Client: What is the target, and where is its site?

Consultant: It is a bacterial HEPN domain-containing protein, possibly just one domain of it. The site spans a helical face and neighboring loops. All structures and binding effects here come from computed predictions, not laboratory measurements.

Client: The target sequence is: MELLSMKKEHLEWIKIAEKDLLTAKTMIEIDTPPLEIICYHCEQAAEKYLKAYLIFNGEPIAKTHDLVFLNKKCIERDKDFEKITKECIRLTNYGVNIRYPNFMDIIREDAEIALRDVKKIIDLINKKI

The starting minibinder, 63 residues long, is: MLSEREQLRRLRRYMWRLLDAGDAAGLYRAYEEFKRRFPDAPGPFREDFDRMFAALATLAESQ

Predicted complex (target, then binder):
């Protein structure tokens, strides 16, 4: 019962993460894209995918938005996750910055990098689950 | 003349490039420049710079 629930739970996190990713990909294409919102959804997708990986492997999930912390837990299980450390560093503060849209001078290049970063994270995790 | 926010954005992007290159000495010097030049930097910039500086140990462990 609990094992089957854990398998279902990681798929539910991925389902939600894919909505975040779709939102970011769609928004970058509109006129005057909301660059801060796009970066936020990239961070959210990465966070949910990292949590899904940990759930898939039977790990308890800390209630955190810190992508570097989550990825360190992933590295403890599989050193391939070292490959995405820089992406996690770049993305992790976008979850906080949504509350302060005027504090960051986010330009289109930043959102394009965020989309590239989250794709690399997702591609790695999809190979492992 | 660049505004303070534009100067911070350029420094942040420079630090991102140093992080990507694995240039720990350069990253340390850029972080010290940030602290010296922008002691009152907005929180989101400070969080980015502090996170990149903290990554020095993580990058060393990845070597």
């Amino acid at each position: 019962m609990e094992l089957l629930s854990m398998k279902k739970e990681h798929l539910e996190w991925i389902k939600i993460a894919e909505k975040d990713l779709l939102t970011a990909k769609t928004m970058i294409e509109i006129d005057t894209p909301p660059l801060e919102i796009i970066c936020y959804h990239c961070e959210q997708a990465a966070e949910k995918y990292l949590k899904a990986y940990l759930i898939f492997n039977g790990e308890p999930i800390a209630k955190t938005h810190d992508l570097v912390f989550l990825n360190k837990k992933c590295i403890e299980r599989d050193k391939d996750f070292e490959k995405i450390t820089k992406e996690c560093i770049r993305l992790t503060n976008y979850g906080v910055n949504i509350r302060y849209p005027n504090f960051m001078d986010i330009i289109r290049e930043d959102a394009e990098i965020a989309l590239r970063d989250v794709k690399k994270i997702i591609d790695l995790i999809n190979k492992k689950i | 003349m660049l505004s303070e926010r534009e100067q911070l954005r350029r420094l942040r992007r420079y630090m991102w490039r140093l992080l990507d290159a694995g240039d720990a000495a350069g990253l340390y010097r850029a972080y010290e420049e940030f602290k010296r030049r922008f002691p009152d930097a907005p929180g989101p910039f400070r969080e980015d710079f502090d996170r990149m500086f903290a990554a020095l140990a993580t990058l060393a462990e990845s070597q």

What happens with glutamine in place of the binder's Glu6 and tyrosine in place of Phe45?

Consultant: The pair ranks better and becomes the parent sequence, the base for further swaps. The start has no reliable placement. Now Tyr45, in helix 3, rests against target Met104 and hydrogen-bonds to the target's Asp105 backbone. Gln6, in helix 1, has no consistent partner, so the added hydroxyl may matter more.

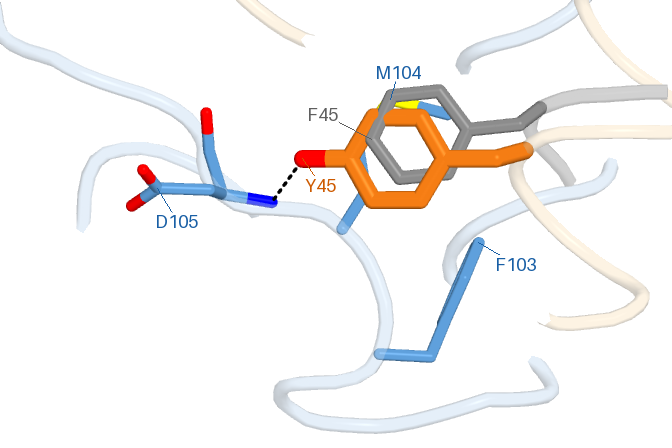
Tyrosine (orange) in place of Phe45 (gray), with target Phe103, Met104 and Asp105 (blue). The close-ups each come from a single predicted structure, whose polar contacts are dashed; the text counts only contacts that most of the models share.

Client: And valine in place of Ala41?

Consultant: Computed binding goes up sharply, and the swap stays. Neither loop residue holds a target contact, so the effect looks indirect. The binder shifts: Trp16 meets target Lys86, Tyr45 meets target Phe103, and Asp20 moves its salt bridge from target Arg90 to Lys86.

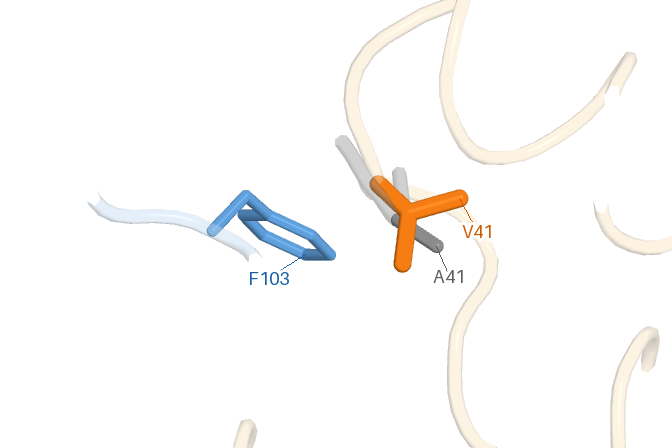
Valine in place of Ala41 near target Phe103, with the old binder overlaid on the new pose.

Client: What about asparagine in place of Gly22, with tyrosines in place of Pro44 and Arg51?

Consultant: This trial scores below the parent sequence and is dropped. Asn22, in a loop, finds no partner. In helix 3, Tyr44 adds target Phe103 to proline's contact with Tyr100, and Tyr51 hydrogen-bonds to target Asp66, whereas arginine only grazes the surface. These gains leave the decline unexplained.

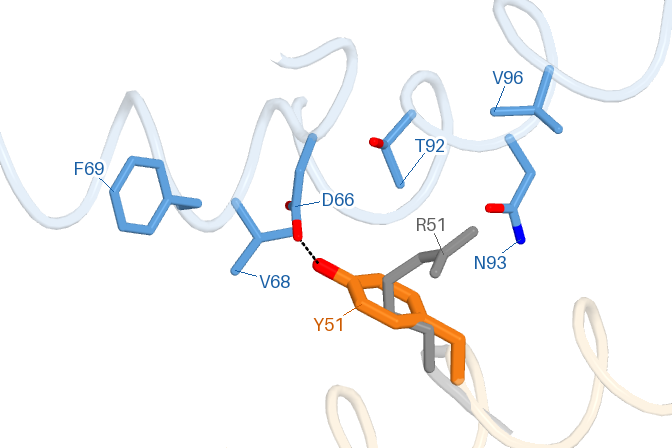
Tyrosine in place of Arg51, with target Asp66, Val68 and Thr92.

Client: Glutamine in place of Arg5 and histidine in place of Arg9?

Consultant: Predicted binding is far weaker, with no dependable pose. In the parent sequence, these helix 1 arginines hold the target's loop, Arg5 at Asn102 and Phe103, Arg9 at Asp105 and Ile107. Either swap could be responsible.

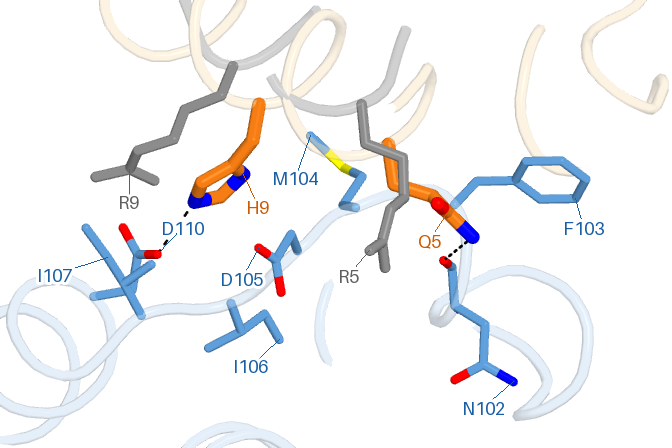
Glutamine and histidine in place of Arg5 and Arg9, with target Asn102 through Ile107.

Client: Leucine in place of Asp48 and tyrosine in place of Arg51?

Consultant: That ranks worse. In helix 3, Leu48 still touches target Asn93 but loses Asp48's backbone hydrogen bond to it. Tyr51 lies against target Asp66 and Val68, apparently without compensating.

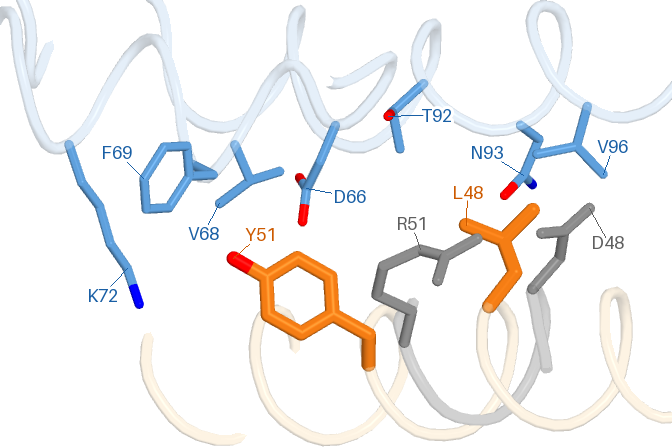
Leucine and tyrosine in place of Asp48 and Arg51, with target Asp66, Val68 and Asn93.

Client: How do glutamates in place of Trp16 and Leu56 fare?

Consultant: They score far below the parent sequence, and the placement becomes uncertain. Trp16 in helix 1 covers target Lys86, Ile89 and Arg90, and Leu56 in helix 3 touches that same isoleucine. Charged groups probably suit this nonpolar contact poorly.

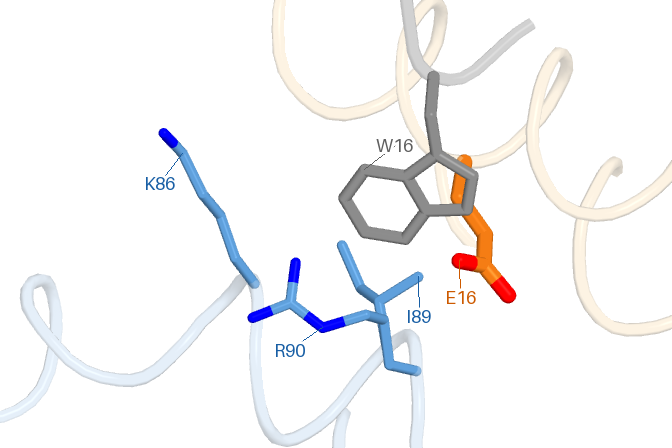
Glutamate in place of Trp16, with target Lys86, Ile89 and Arg90.

Client: Tyrosine in place of Pro44, lysine in place of Glu47 and glutamine in place of Asp48?

Consultant: Computed binding goes down steeply. Tyr44 retains the contact with target Tyr100, and position 47 remains unengaged. Gln48 loses the backbone hydrogen bond to target Asn93, while Trp16 and Asp20 let go of target Lys86, suggesting a looser hold on the helical face.

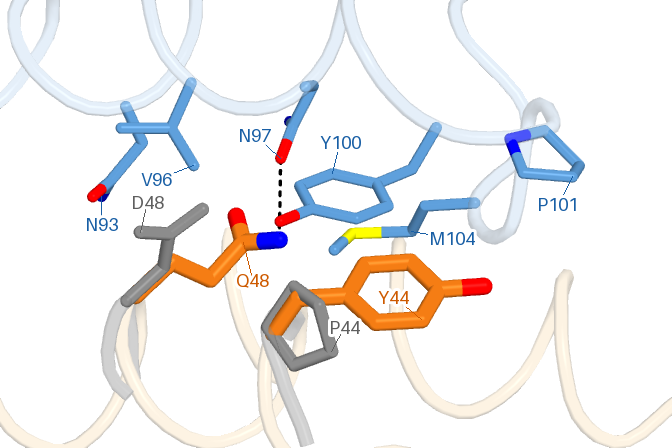
Tyrosine and glutamine in place of Pro44 and Asp48, with target Asn93 and Tyr100.

Client: Asparagine in place of Arg51 and valine in place of Leu59?

Consultant: This ranks far worse, with no trustworthy pose. Arg51 only brushes the target, but Leu59 in helix 3 leans on target Thr85 and Lys86. Valine may be too short there, and both newcomers are poorer helix formers.

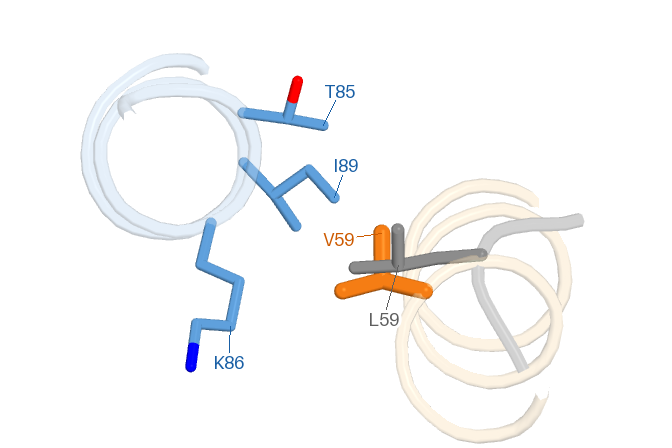
Valine in place of Leu59, with target Thr85, Lys86 and Ile89.

Client: What does glutamine in place of Asp48 do alone?

Consultant: Predicted binding is much weaker. The backbone hydrogen bond to target Asn93 disappears again, and new salt bridges elsewhere do not compensate. In this pose, the shorter aspartate seems to fit better.

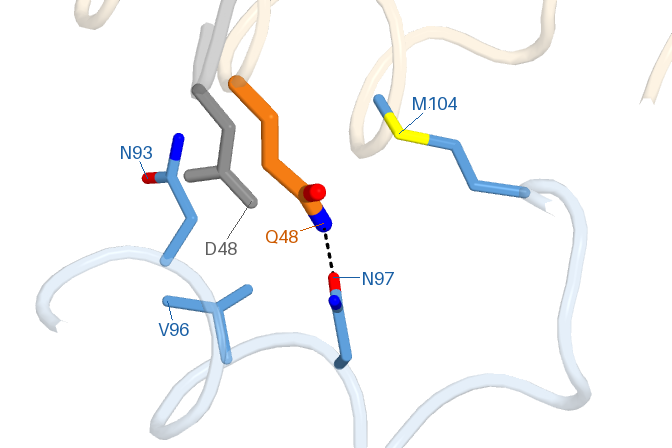
Glutamine in place of Asp48, with target Asn93, Val96 and Asn97.

Client: Glycine in place of Arg9 and lysine in place of Glu47?

Consultant: The pair scores above the parent sequence and replaces it. Gly9 gives up arginine's packing against target Asp105 and Ile107, but Arg5 gains a backbone-to-backbone hydrogen bond with that aspartate, and Leu8 reaches target Met104. Lys47 has no steady partner. Less bulk may let helix 1 settle closer.

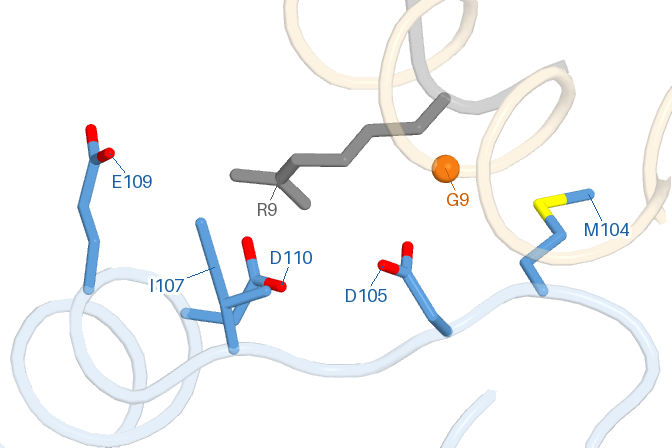
Glycine in place of Arg9, with target Met104, Asp105 and Ile107.

Client: Leucine in place of Pro42 and alanine in place of Thr58?

Consultant: Computed binding goes down. Pro42, in a binder loop, sits against target Phe103; leucine does not, and Arg5 and Leu8 also lose that ring. Position 58 is unengaged either way, making the proline the likelier loss.

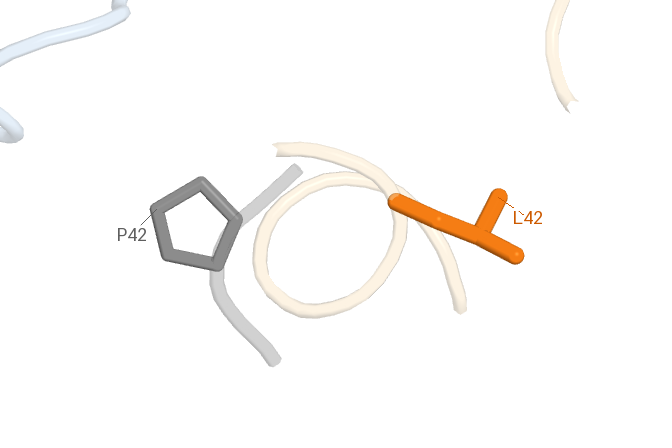
Leucine in place of Pro42, with the old binder overlaid on the new pose and no target residue nearby.

Client: Phenylalanines in place of Arg5 and Gly9?

Consultant: They rank far worse. Phe5 still touches target Phe103 but loses the hydrogen bonds to the target's Asn102 and Asp105 backbones. Phe9 presses on target Met104 and Asp105, possibly crowding out Leu8, which loses its loop contacts.

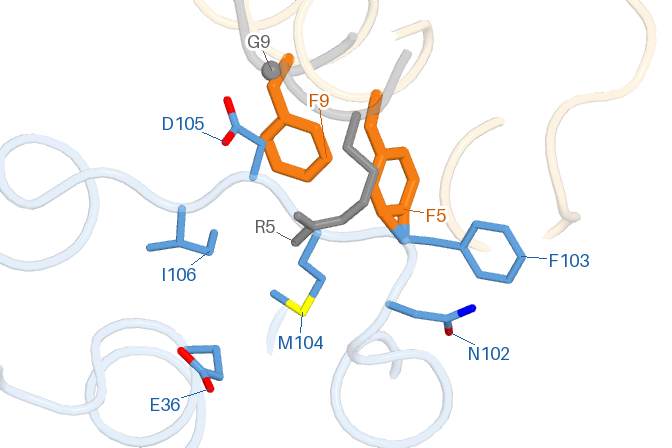
Phenylalanines in place of Arg5 and Gly9, with target Asn102 through Ile106.

Client: Tyrosine in place of Pro44, glutamine in place of Asp48 and histidine in place of Ala55?

Consultant: Predicted binding is stronger, and all three carry forward. The binder repositions, and Tyr44 covers target Asn93, Val96 and Tyr100, where proline is idle. Gln48 trades target Asn93 and Asn97 for a hydrogen bond to the Ile89 backbone. His55, in helix 3, extends alanine's contact with target Ile89 to Thr85 and Lys86. The new pose may explain why glutamine is now tolerated.

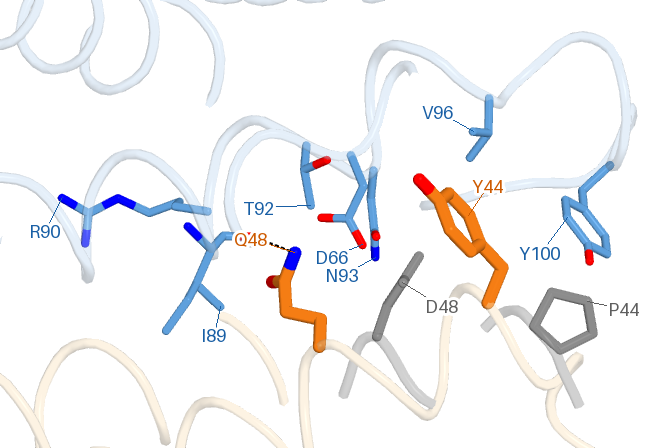
Tyrosine and glutamine in place of Pro44 and Asp48, old binder overlaid on the new pose, with target Ile89, Asn93 and Tyr100.

Client: Serine in place of Gly9 and leucine in place of Arg51?

Consultant: This trial scores below the parent sequence. Ser9 hydrogen-bonds to the target's Asp105 backbone, but binder Arg12 and Arg13 each lose an interaction with that residue. Leu51 keeps target Ile89 while giving up Val68 and the salt bridge to Asp66. Either trade could be costly.

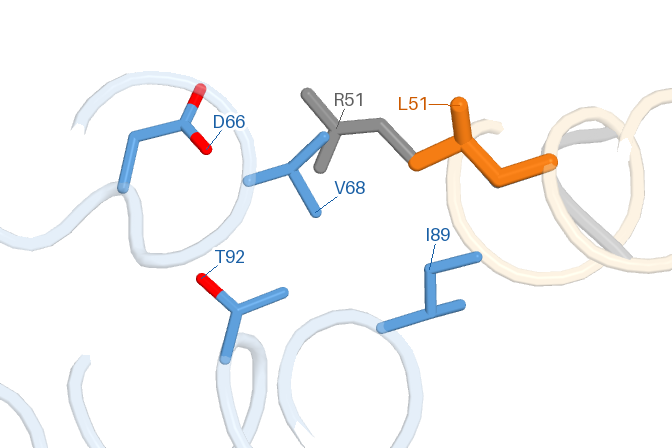
Leucine in place of Arg51, with target Asp66, Val68 and Ile89.

Client: Isoleucine in place of Gly9 and glycine in place of Arg13?

Consultant: Computed binding goes far down, and the pose moves. Ile9 gains contact with target Asp105 and Ile107, but Gly13 forfeits arginine's salt bridges to target Asp105 and Asp110. This acidic patch probably favors a positive partner, and glycine may also loosen helix 1.

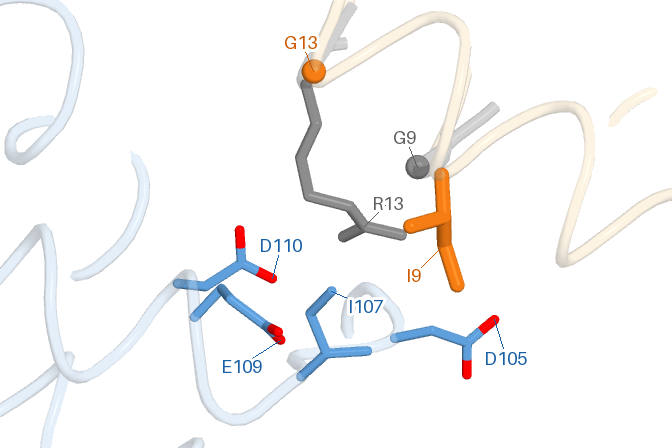
Isoleucine and glycine in place of Gly9 and Arg13, with target Asp105, Ile107 and Asp110.

Client: Tyrosine in place of Arg5, aspartate in place of Trp16 and threonine in place of His55?

Consultant: The trio ranks far worse. Tyr5 follows the target's loop but cannot form arginine's salt bridge to Asp105. Asp16 keeps only target Arg90, and Thr55 merely skims target Ile89. Lost coverage of the helical face plausibly contributes.

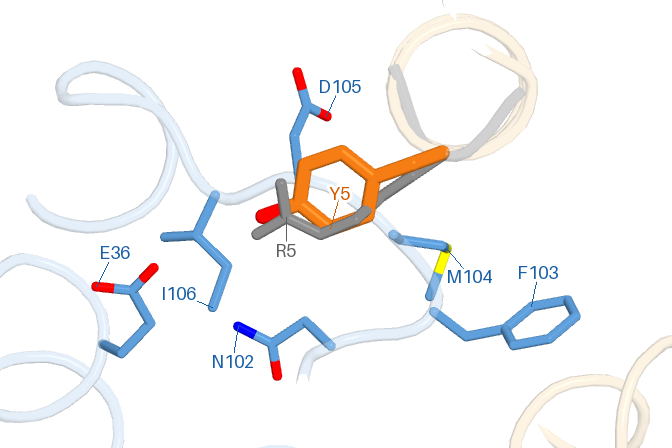
Tyrosine in place of Arg5, with target Asn102 through Ile106.

Client: Phenylalanine in place of Leu19, asparagine in place of Gly22 and tyrosine in place of Arg51?

Consultant: These score above the parent sequence and are kept. Phe19, in helix 1, extends leucine's contact with target Lys86 to Ile89, and Asn22 gains a hydrogen bond to that lysine. Tyr51 exchanges the salt bridge to target Asp66 for a hydrogen bond, retaining Val68 and Ile89. Asn22 and Tyr51 also appear in losing trials, so their value may depend on pose and neighbors.

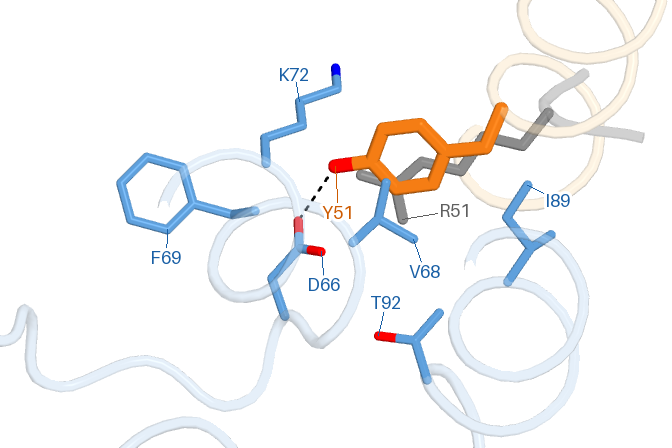
Tyrosine in place of Arg51, with target Asp66, Val68 and Ile89.

Client: Valine in place of Arg5, methionine in place of Asp40 and lysine in place of Tyr51?

Consultant: Predicted binding is weaker. Val5 lacks arginine's hydrogen bond to the target's Met104 backbone, a possible cause. Loop position 40 hardly reaches target Phe103 either way, and Lys51 keeps tyrosine's partners, now forming a salt bridge with target Asp66.

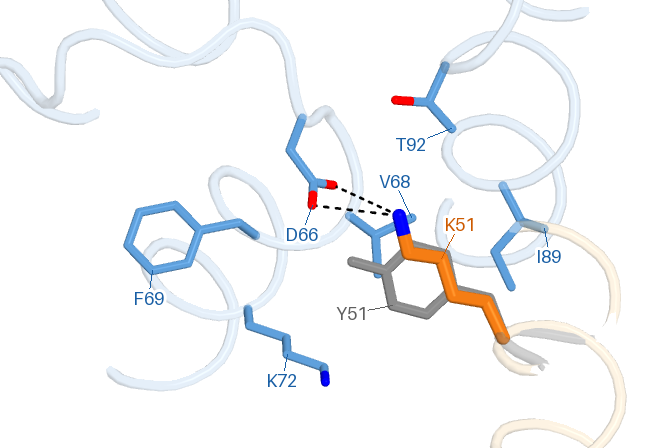
Lysine in place of Tyr51, with target Asp66, Val68 and Ile89.

Client: Which design is best overall?

Consultant: The one that adds Phe19, Asn22 and Tyr51, which ranks far better than the start and has a confidently predicted interface: MLSERQQLGRLRRYMWRLFDANDAAGLYRAYEEFKRRFPDVPGYYRKQFDYMFAHLATLAESQ

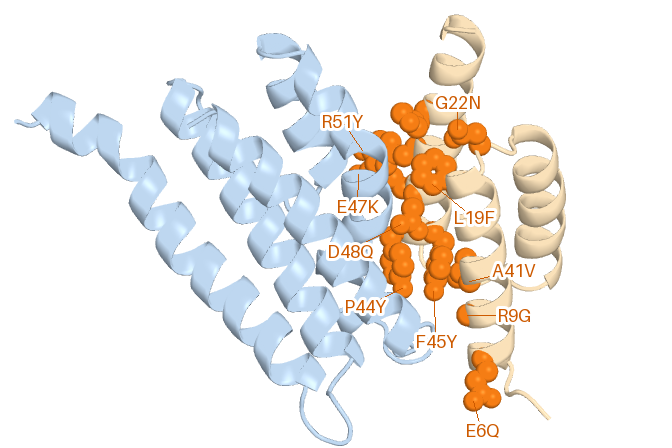
The whole complex, target pale blue and binder pale orange, with side chains that differ from the start as orange spheres.

Client: So what does this target want from a binder?

Consultant: The predictions favor arginines at binder positions 5, 12 and 13, offering hydrogen bonds to the target's loop backbone and positive charge near its Asp105 and Asp110, with tiny Gly9 between them.

On the helical face, they favor large rings: Trp16, Phe19 and His55 around target Lys86, Ile89 and Arg90, Tyr44 over target Val96 and Tyr100, and, in this pose, Tyr51 beside target Asp66 and Val68. The binder's Asp20, Asn22, Tyr45 and Gln48 add polar links, while Val41 and Pro42 cover target Phe103.

They disfavor removing Arg5 or Arg13, acids at position 16, replacing Pro42 and restoring bulk at position 9. Most of that evidence comes from combined swaps, and position 48 shows that a preference can change with its surroundings.